Researcher: What sort of surface does the binder cover on this target, a DUF2867 domain-containing protein from Actinomycetota?

Modeller: A mostly helical patch, rich in leucine, isoleucine and proline, with arginine and lysine side chains around it. The structures and binding effects are a model's plausible estimates, not measurements.

Researcher: Here is the target sequence: MTVVRTHDIPAPARALSSLDTIDYADHFTLATDAEATAEQWARAMFGNVPSPGEILIWRFILGLRLHQGRSPNTVAGWHIGARGDDWIRLEAQSWFLSGNLVVHAMAGRVSLWTFLHYDGPVGQHAWPPLSTIHRGLVPGVLRKAAARIRRRPR

And the starting design, a 91-residue minibinder: SDEEESEELFRKIAEELERLRGNPPYFFMFFLALAGIVESERDLERLRELYEFFSPEEKREFLRFARRLLSDPEGEEVLRFVEDILRRIEA

Here is the predicted structure of the unmutated complex.
């Protein structure tokens, strides 16, 4: 299931979010034999620094405050807010959205949760159309990440 | 297949864009986001098809919207990226 109603978020997944209130959630899983840490998966999905397209959408359209440049504390400009043994949470905020990207790397699969909180009516109206684009792109993002991980010899 | 998924996504995107036409800020926001995800010649061709249905006034208003949104020094590289995309779909 790609879009998850907020009341249907499994308790383990809900516990991985930093948001007090979740207004939107979706979840994607890819079956794969590619092996990497959750952080390596996140960097394969999104890059070490944001691309021009990511800057356009995340920073300028959504207003998210992104770190410039590569850092051990960021992935594609998103702050690393927490880590566990097999997961990583990325965090970013704007004046009308707060967001989490949670990557979970498990044996035989990788998954991505997106959690958003709307901080006002702009988020409530802007995100629904953009979510159509987001959900259309995520399967490719996961597959490309797996291909990037597999291309590196042992 | 990747091609079938891509064509289905494009149909959904075209429908959403047309739904937004009556609300210019969100219409321009959405089209600008589409420019940001162009990766292939096929993506560019799809974007060109959507842009061909803009009126001349919509094209002028869109460019004004994009330039204003990206006017910060941090937006300079992104604006060049967007302007390159626009030149390619006008050609």
């Amino acid at each position: 299931m790609t879009v998850v109603r907020t009341h249907d978020i499994p308790a383990p997944a809900r516990a991985l979010s930093s948001l007090d209130t979740i207004d939107y959630a979706d979840h994607f899983t890819l079956a794969t034999d590619a092996e990497a840490t959750a952080e390596q998966w996140a960097r394969a999905m999104f890059g070490n620094v944001p691309s021009p397209g990511e800057i356009l959408i995340w920073r300028f359209i959504l207003g998210l405050r992104l770190h410039q440049g590569r850092s051990p504390n960021t992935v594609a400009g998103w702050h690393i807010g927490a880590r566990g043994d097999d997961w990583i949470r990325l965090e970013a905020q704007s004046w009308f959205l707060s967001g989490n990207l949670v990557v979970h790397a498990m044996a035989g699969r990788v998954s991505l949760w997106t959690f958003l909180h709307y901080d006002g009516p702009v988020g409530q109206h802007a995100w629904p159309p953009l979510s159509t684009i987001h959900r259309g792109l995520v399967p490719g993002v996961l597959r490309k990440a797996a291909a990037r991980i597999r291309r590196r010899p042992r | 297949s990747d091609e079938e998924e891509s064509e289905e996504l494009f149909r959904k995107i075209a429908e959403e864009l047309e739904r937004l036409r009556g609300n210019p800020p969100y219409f321009f926001m959405f089209f600008l986001a589409l420019a940001g995800i162009v990766e292939s010649e096929r993506d560019l061709e799809r974007l060109r098809e959507l842009y061909e249905f803009f009126s001349p006034e919509e094209k002028r208003e869109f460019l004004r919207f994009a330039r204003r949104l990206l006017s910060d020094p941090e937006g300079e590289e992104v604006l060049r990226f967007v302007e390159d995309i626009l030149r390619r779909i006008e050609a």

How do they meet?

Modeller: The binder's second helix lies between two stretches of the target, around Leu56 and Ile133. Its first helix runs past target Pro129 and Gly136, while its fourth and fifth cover target Pro52 to Phe60. Acidic binder residues pair with the target's Arg59, Arg143 and Lys144.

Researcher: The first trial changes the binder by Glu16Asp/Leu69Tyr/Glu74Gln. What happens?

Modeller: It comes out far behind the start in the prediction, with no reliable placement on the target. Originally, Glu16 touches target Pro129, Leu69 meets target Phe60, and Glu74 forms a salt bridge with target Arg59. Neutral glutamine cannot keep that charge pairing, though any of the substitutions could be responsible.

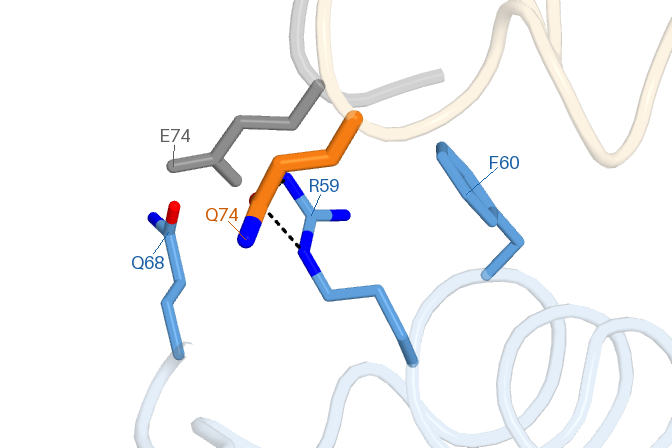
Glu74Gln near target Arg59, Phe60 and Gln68, with the old side chain gray, the new one orange and target residues blue. In every panel, a dashed line is a polar contact in that particular model; the description keeps to bonds found in a majority of the models.

Researcher: What about Leu9Thr/Leu20Arg/Glu77Leu?

Modeller: That is predicted to impair binding greatly. Thr9 adds a hydrogen bond to the backbone of target Gly136, and Arg20 makes fuller contact with target Pro129, while Leu77 gives up a faint touch on target Pro52. Binder Tyr26 also leaves target His125 and Ala126, a loss the gains may not repay.

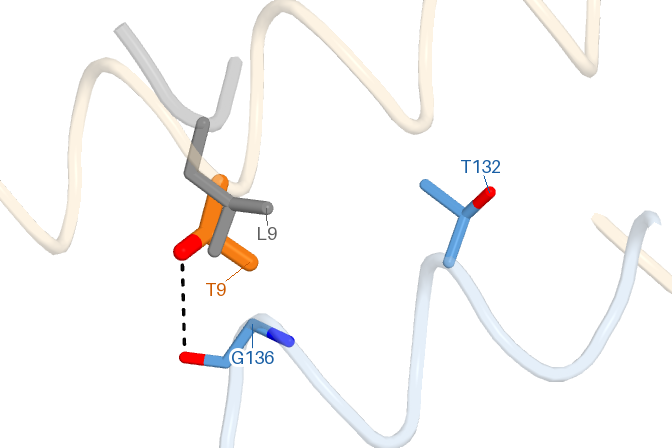
Leu9Thr beside target Thr132 and Gly136.

Researcher: And Ala33Asn/Glu74Asp?

Modeller: The design is much less likely to bind, by the model, which cannot position it confidently. Ala33 sits against target Ile57, greasy surroundings for a polar amide. Aspartate keeps Glu74's charge but has less reach toward target Arg59. Either could matter.

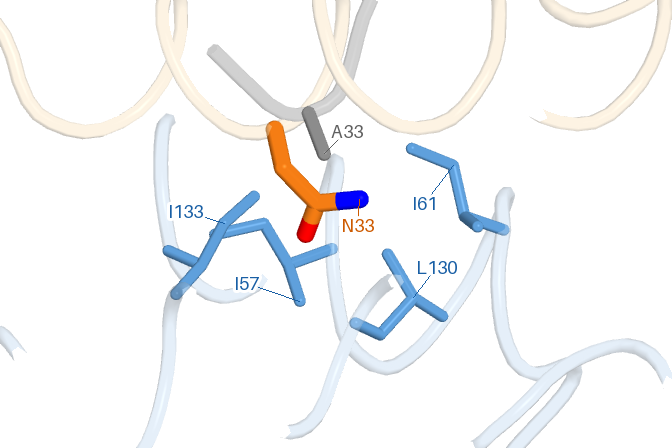
Ala33Asn among target Ile57, Ile61, Leu130 and Ile133.

Researcher: How does Asp2Tyr/Phe30Lys/Leu34Met fare?

Modeller: It is predicted to diminish binding. Tyr2 trades a salt bridge with target Arg143 for simple contact. Lys30 keeps phenylalanine's partners, target Pro129 and Ile133, and adds hydrogen bonds to Thr132 and the Pro129 backbone. Met34 still meets target Ile133, but binder Tyr26 loses its contacts. Placing a charge beside nonpolar residues may cost more than the hydrogen bonds return.

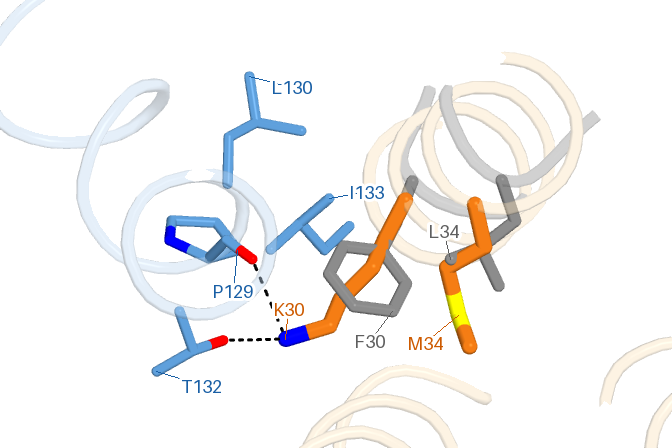
Phe30Lys/Leu34Met with target Pro129, Leu130, Thr132 and Ile133.

Researcher: What does Glu16Leu/Leu32Trp do?

Modeller: It falls behind in the prediction. Leu16 only grazes target Pro129. Where Leu32 meets target Leu56 and Ile61, tryptophan leaves Leu56 and reaches across to Trp127, Leu130, Ile133 and His134. The whole binder shifts, and its Tyr26 comes away from the target, so the big ring seems to force a different fit.

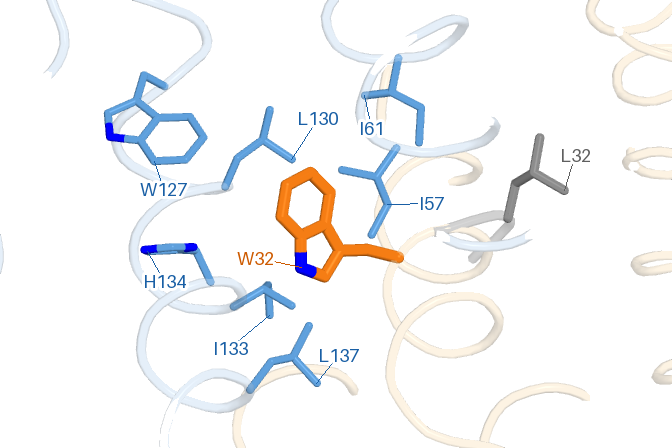
Leu32Trp near target Ile61, Trp127, Leu130 and His134, with the old binder laid onto the new pose.

Researcher: And Leu32Ile/Val82Trp?

Modeller: The model makes binding far less likely. Ile32 retains target Leu56 and Ile61, and Trp82, like valine, just brushes Leu56. Nearby, binder Met29 loses target Ala126 and Leu130, and binder Ala33 loses target Ile57. Isoleucine's branching close to the backbone might disturb the second helix, but the tryptophan could equally be the cause.

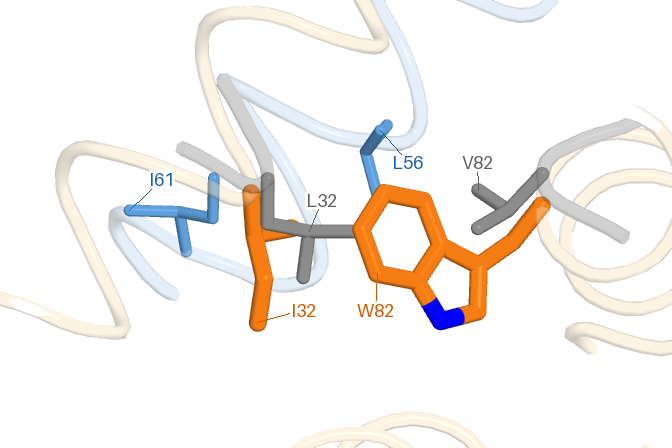
Leu32Ile/Val82Trp with target Leu56 and Ile61.

Researcher: What comes of Leu9Met/Tyr26Phe?

Modeller: This pair is predicted to boost binding and becomes the running best. Met9 covers target Gly136 as leucine does. Phe26, lacking the hydroxyl, stays against target His125, although both it and binder Met29 lose target Ala126. The contacts don't explain the gain.

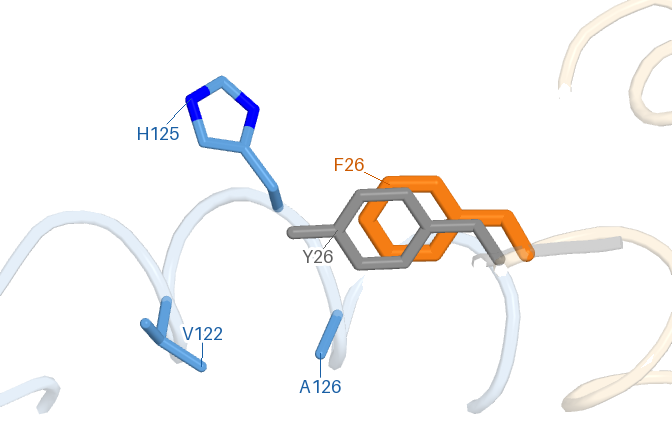
Tyr26Phe beside target Val122, His125 and Ala126.

Researcher: Building on that, Met9Asn/Ile37Leu/Glu74Leu?

Modeller: It lands far behind the running best in the prediction, without a dependable pose. Leucine cannot reproduce Glu74's salt bridge to target Arg59 or its hydrogen bond to target Gln68. Asparagine makes the contact over target Gly136 polar, and Leu37 reshapes a side chain that rests on target Ile133 and Leu137. Their effects cannot be separated.

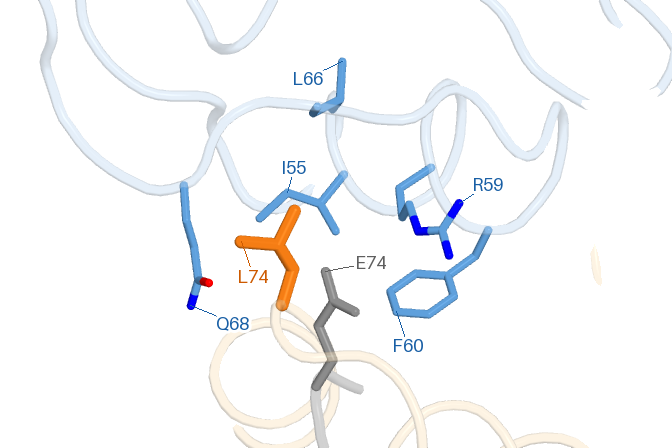
Glu74Leu near target Arg59, Phe60 and Gln68.

Researcher: How about Ala33Ile/Leu34Trp?

Modeller: Predicted binding is sharply impaired. Ile33 extends beyond target Ile57 to Ile61, Leu130 and Ile133, but Trp34 loses leucine's hold on Ile133. Binder Met29 and Leu32 also lose target Leu130 and Ile61, respectively. The added bulk may simply displace its neighbours.

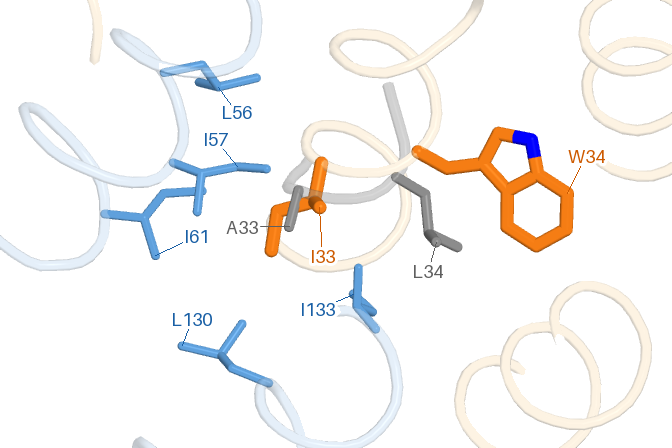
Ala33Ile/Leu34Trp with target Ile57, Ile61, Leu130 and Ile133.

Researcher: And Glu16Arg/Glu39Asp?

Modeller: These are predicted to diminish binding substantially. Arg16 still touches target Pro129, and Asp39 keeps the salt bridge to target Lys144. Farther off, binder Met29 loses target Leu130 and binder Ala33 loses target Ile57. The local contacts offer no clear explanation.

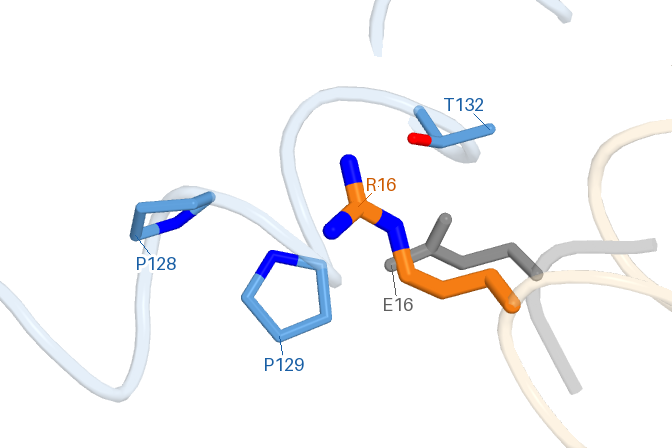
Glu16Arg beside target Pro128, Pro129 and Thr132.

Researcher: What happens with Met9His/Leu32Ile/Leu70Lys?

Modeller: Binding becomes much less likely, by the model, and the binder's placement is uncertain. Leu70 lies against target Leu56 and Phe60, where lysine's charge would probably be unwelcome. Histidine also brings polarity over target Gly136, and Ile32 again alters the side chain facing target Leu56 and Ile61.

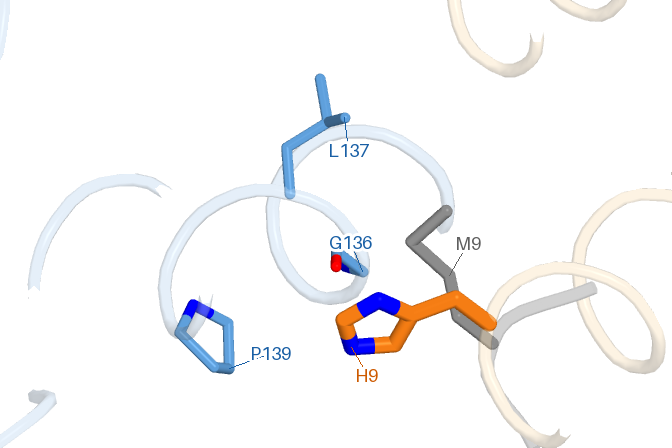
Met9His near target Gly136, Leu137 and Pro139.

Researcher: What about Ala35Phe/Arg42Gly?

Modeller: It comes out ahead in the prediction, and both substitutions enter the running best. Neither original residue holds a steady target contact. Phe35 now grazes target Leu56, while Gly42, in the third helix, stays clear. Binder Ile13 gains target Ile133 and binder Phe81 gains target Gly53, though binder Ala33 loses target Ile57. The benefit may come indirectly, from how the helices settle.

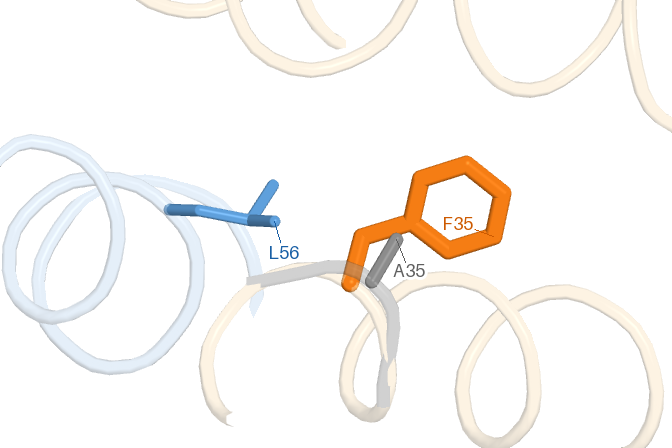
Ala35Phe next to target Leu56.

Researcher: From there, Met9Leu/Ile13Ala/Val82Phe?

Modeller: The trio is predicted to improve binding, so it becomes the running best. Restored Leu9 covers target Gly136 and Leu137 just as methionine does. Ala13 gives up target Ile133, and Phe82 gives up target Leu56. Target Phe60 gains binder Val78 and loses binder Glu74. With the substituted residues touching less, the contacts leave this gain unexplained.

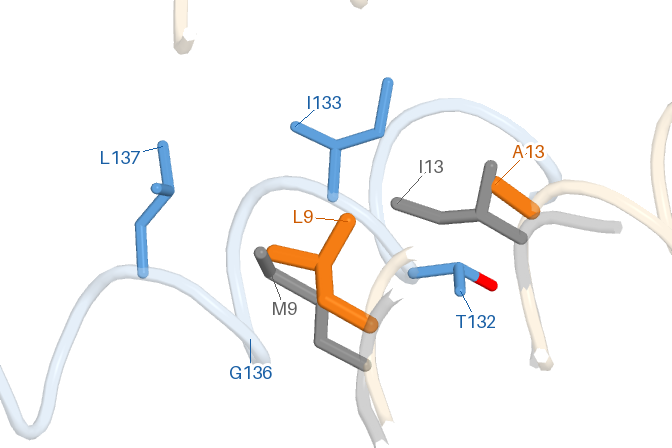
Met9Leu/Ile13Ala with target Thr132, Ile133, Gly136 and Leu137.

Researcher: And Phe30Val/Gly36Ala?

Modeller: The prediction puts it far behind. Valine keeps target Ile133 but no longer reaches Pro129. Ala36 adds a methyl where glycine skims target Gly53, Leu56 and Ile57. Binder Phe26, Met29 and Leu32 all shed contacts, suggesting the second helix sits less snugly, whether from the lost ring or the added methyl.

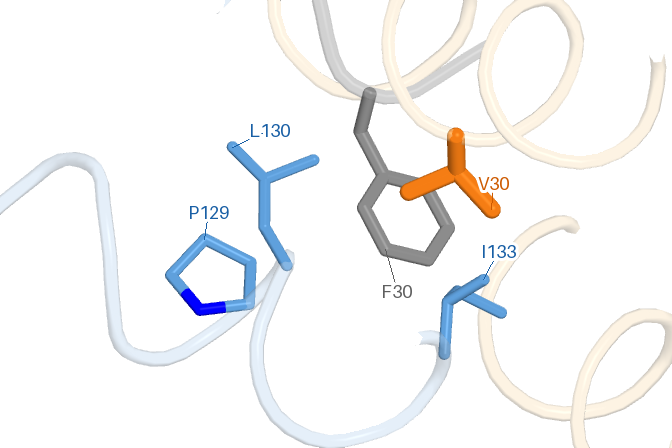
Phe30Val beside target Pro129, Leu130 and Ile133.

Researcher: What does Phe30Tyr/Glu77Phe give?

Modeller: Predicted binding is essentially unchanged, and the running best stays. Tyr30 preserves the ring against target Pro129 and Ile133 and adds a hydrogen bond to Thr132. Phe77 turns a light touch on target Pro52 into fuller contact with Pro52 and Ile55. Both appear tolerated, but together bring no advantage.

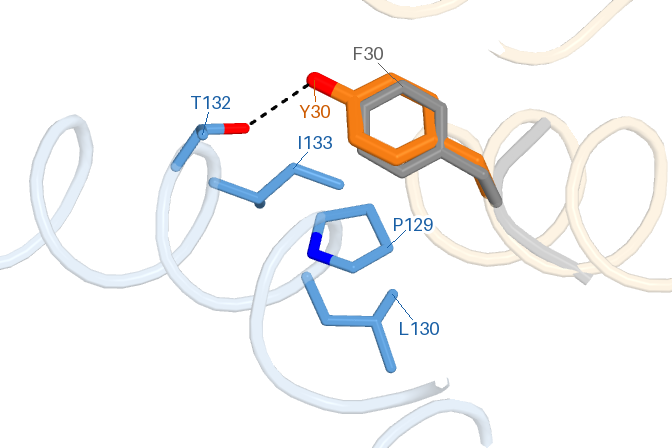
Phe30Tyr with target Pro129, Thr132 and Ile133.

Researcher: How does Leu34Phe/Phe35Arg/Gly36Leu fare?

Modeller: It is predicted to impair binding severely, and no trustworthy pose emerges. Phe34 enlarges the residue facing target Ile133, Arg35 brings charge near target Leu56, and Leu36 needs room where glycine lies close to target Gly53 and Ile57. Crowding is a plausible cause.

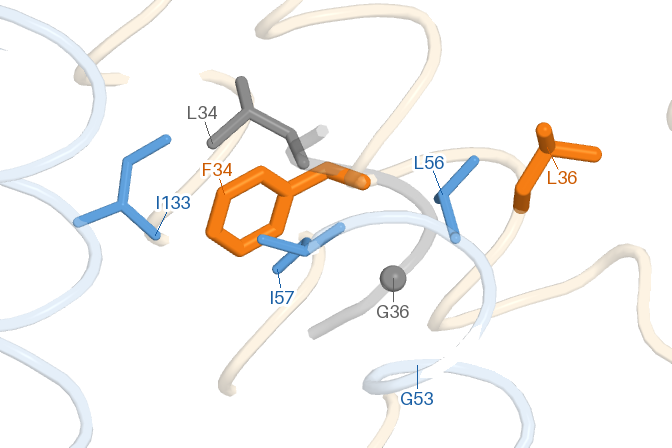
Leu34Phe/Gly36Leu among target Gly53, Leu56, Ile57 and Ile133.

Researcher: And Leu20Lys/Phe26Glu?

Modeller: By the model, this design is far less likely to bind, with no settled position on the target. Leu20 rests on target Pro129, and Phe26 on target His125 and Ala126. Charging both presumably spoils the nonpolar cover at this end of the site.

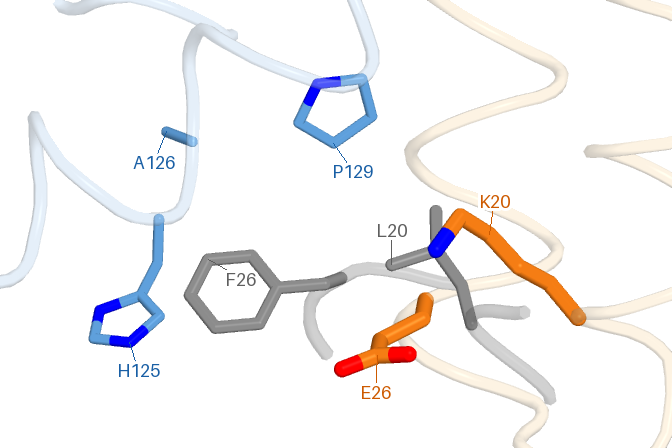
Phe26Glu/Leu20Lys near target His125, Ala126 and Pro129.

Researcher: Which design is best overall?

Modeller: The one carrying Ile13Ala/Tyr26Phe/Ala35Phe/Arg42Gly/Val82Phe, with position 9 back to leucine. It comes out far ahead of the start in the prediction, and its modelled interface is confident.

Its sequence is: SDEEESEELFRKAAEELERLRGNPPFFFMFFLALFGIVESEGDLERLRELYEFFSPEEKREFLRFARRLLSDPEGEEVLRFFEDILRRIEA

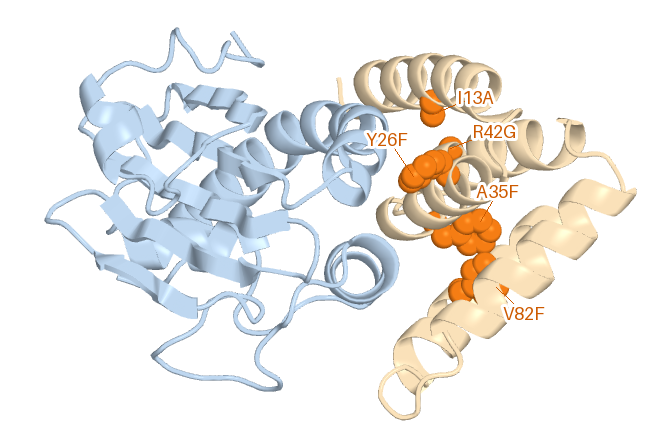
The whole final complex, with the target pale blue, the binder pale orange and side chains that differ from the start as orange spheres.

Researcher: So what does this target want from a binder?

Modeller: The predictions favor a closely fitted, nonpolar second helix, although every trial combines substitutions, so single-position preferences are inferences. That means an aromatic ring at binder position 26 for target His125 and Ala126, and at 30 for target Pro129 and Ile133. Binder Met29, Leu32, Leu34 and Ile37 cover the target's leucines and isoleucines, with small residues at 33 and 36.

Around that core, they favor binder leucine or methionine at 9 over target Gly136, and nonpolar Leu69, Leu70, Val78 and Phe81 along target Pro52 to Phe60. At the rim, the best design pairs its Asp2 and Glu5 with target Arg143, its Glu39 with target Lys144, and its Asp72 and Glu74 with target Arg59.

They argue against added bulk at binder positions 32, 33, 34 and 36, charges on the nonpolar contact face, and replacing Glu74. Extra contacts or hydrogen bonds are no guarantee of better predicted binding, especially when the second helix loses its existing fit.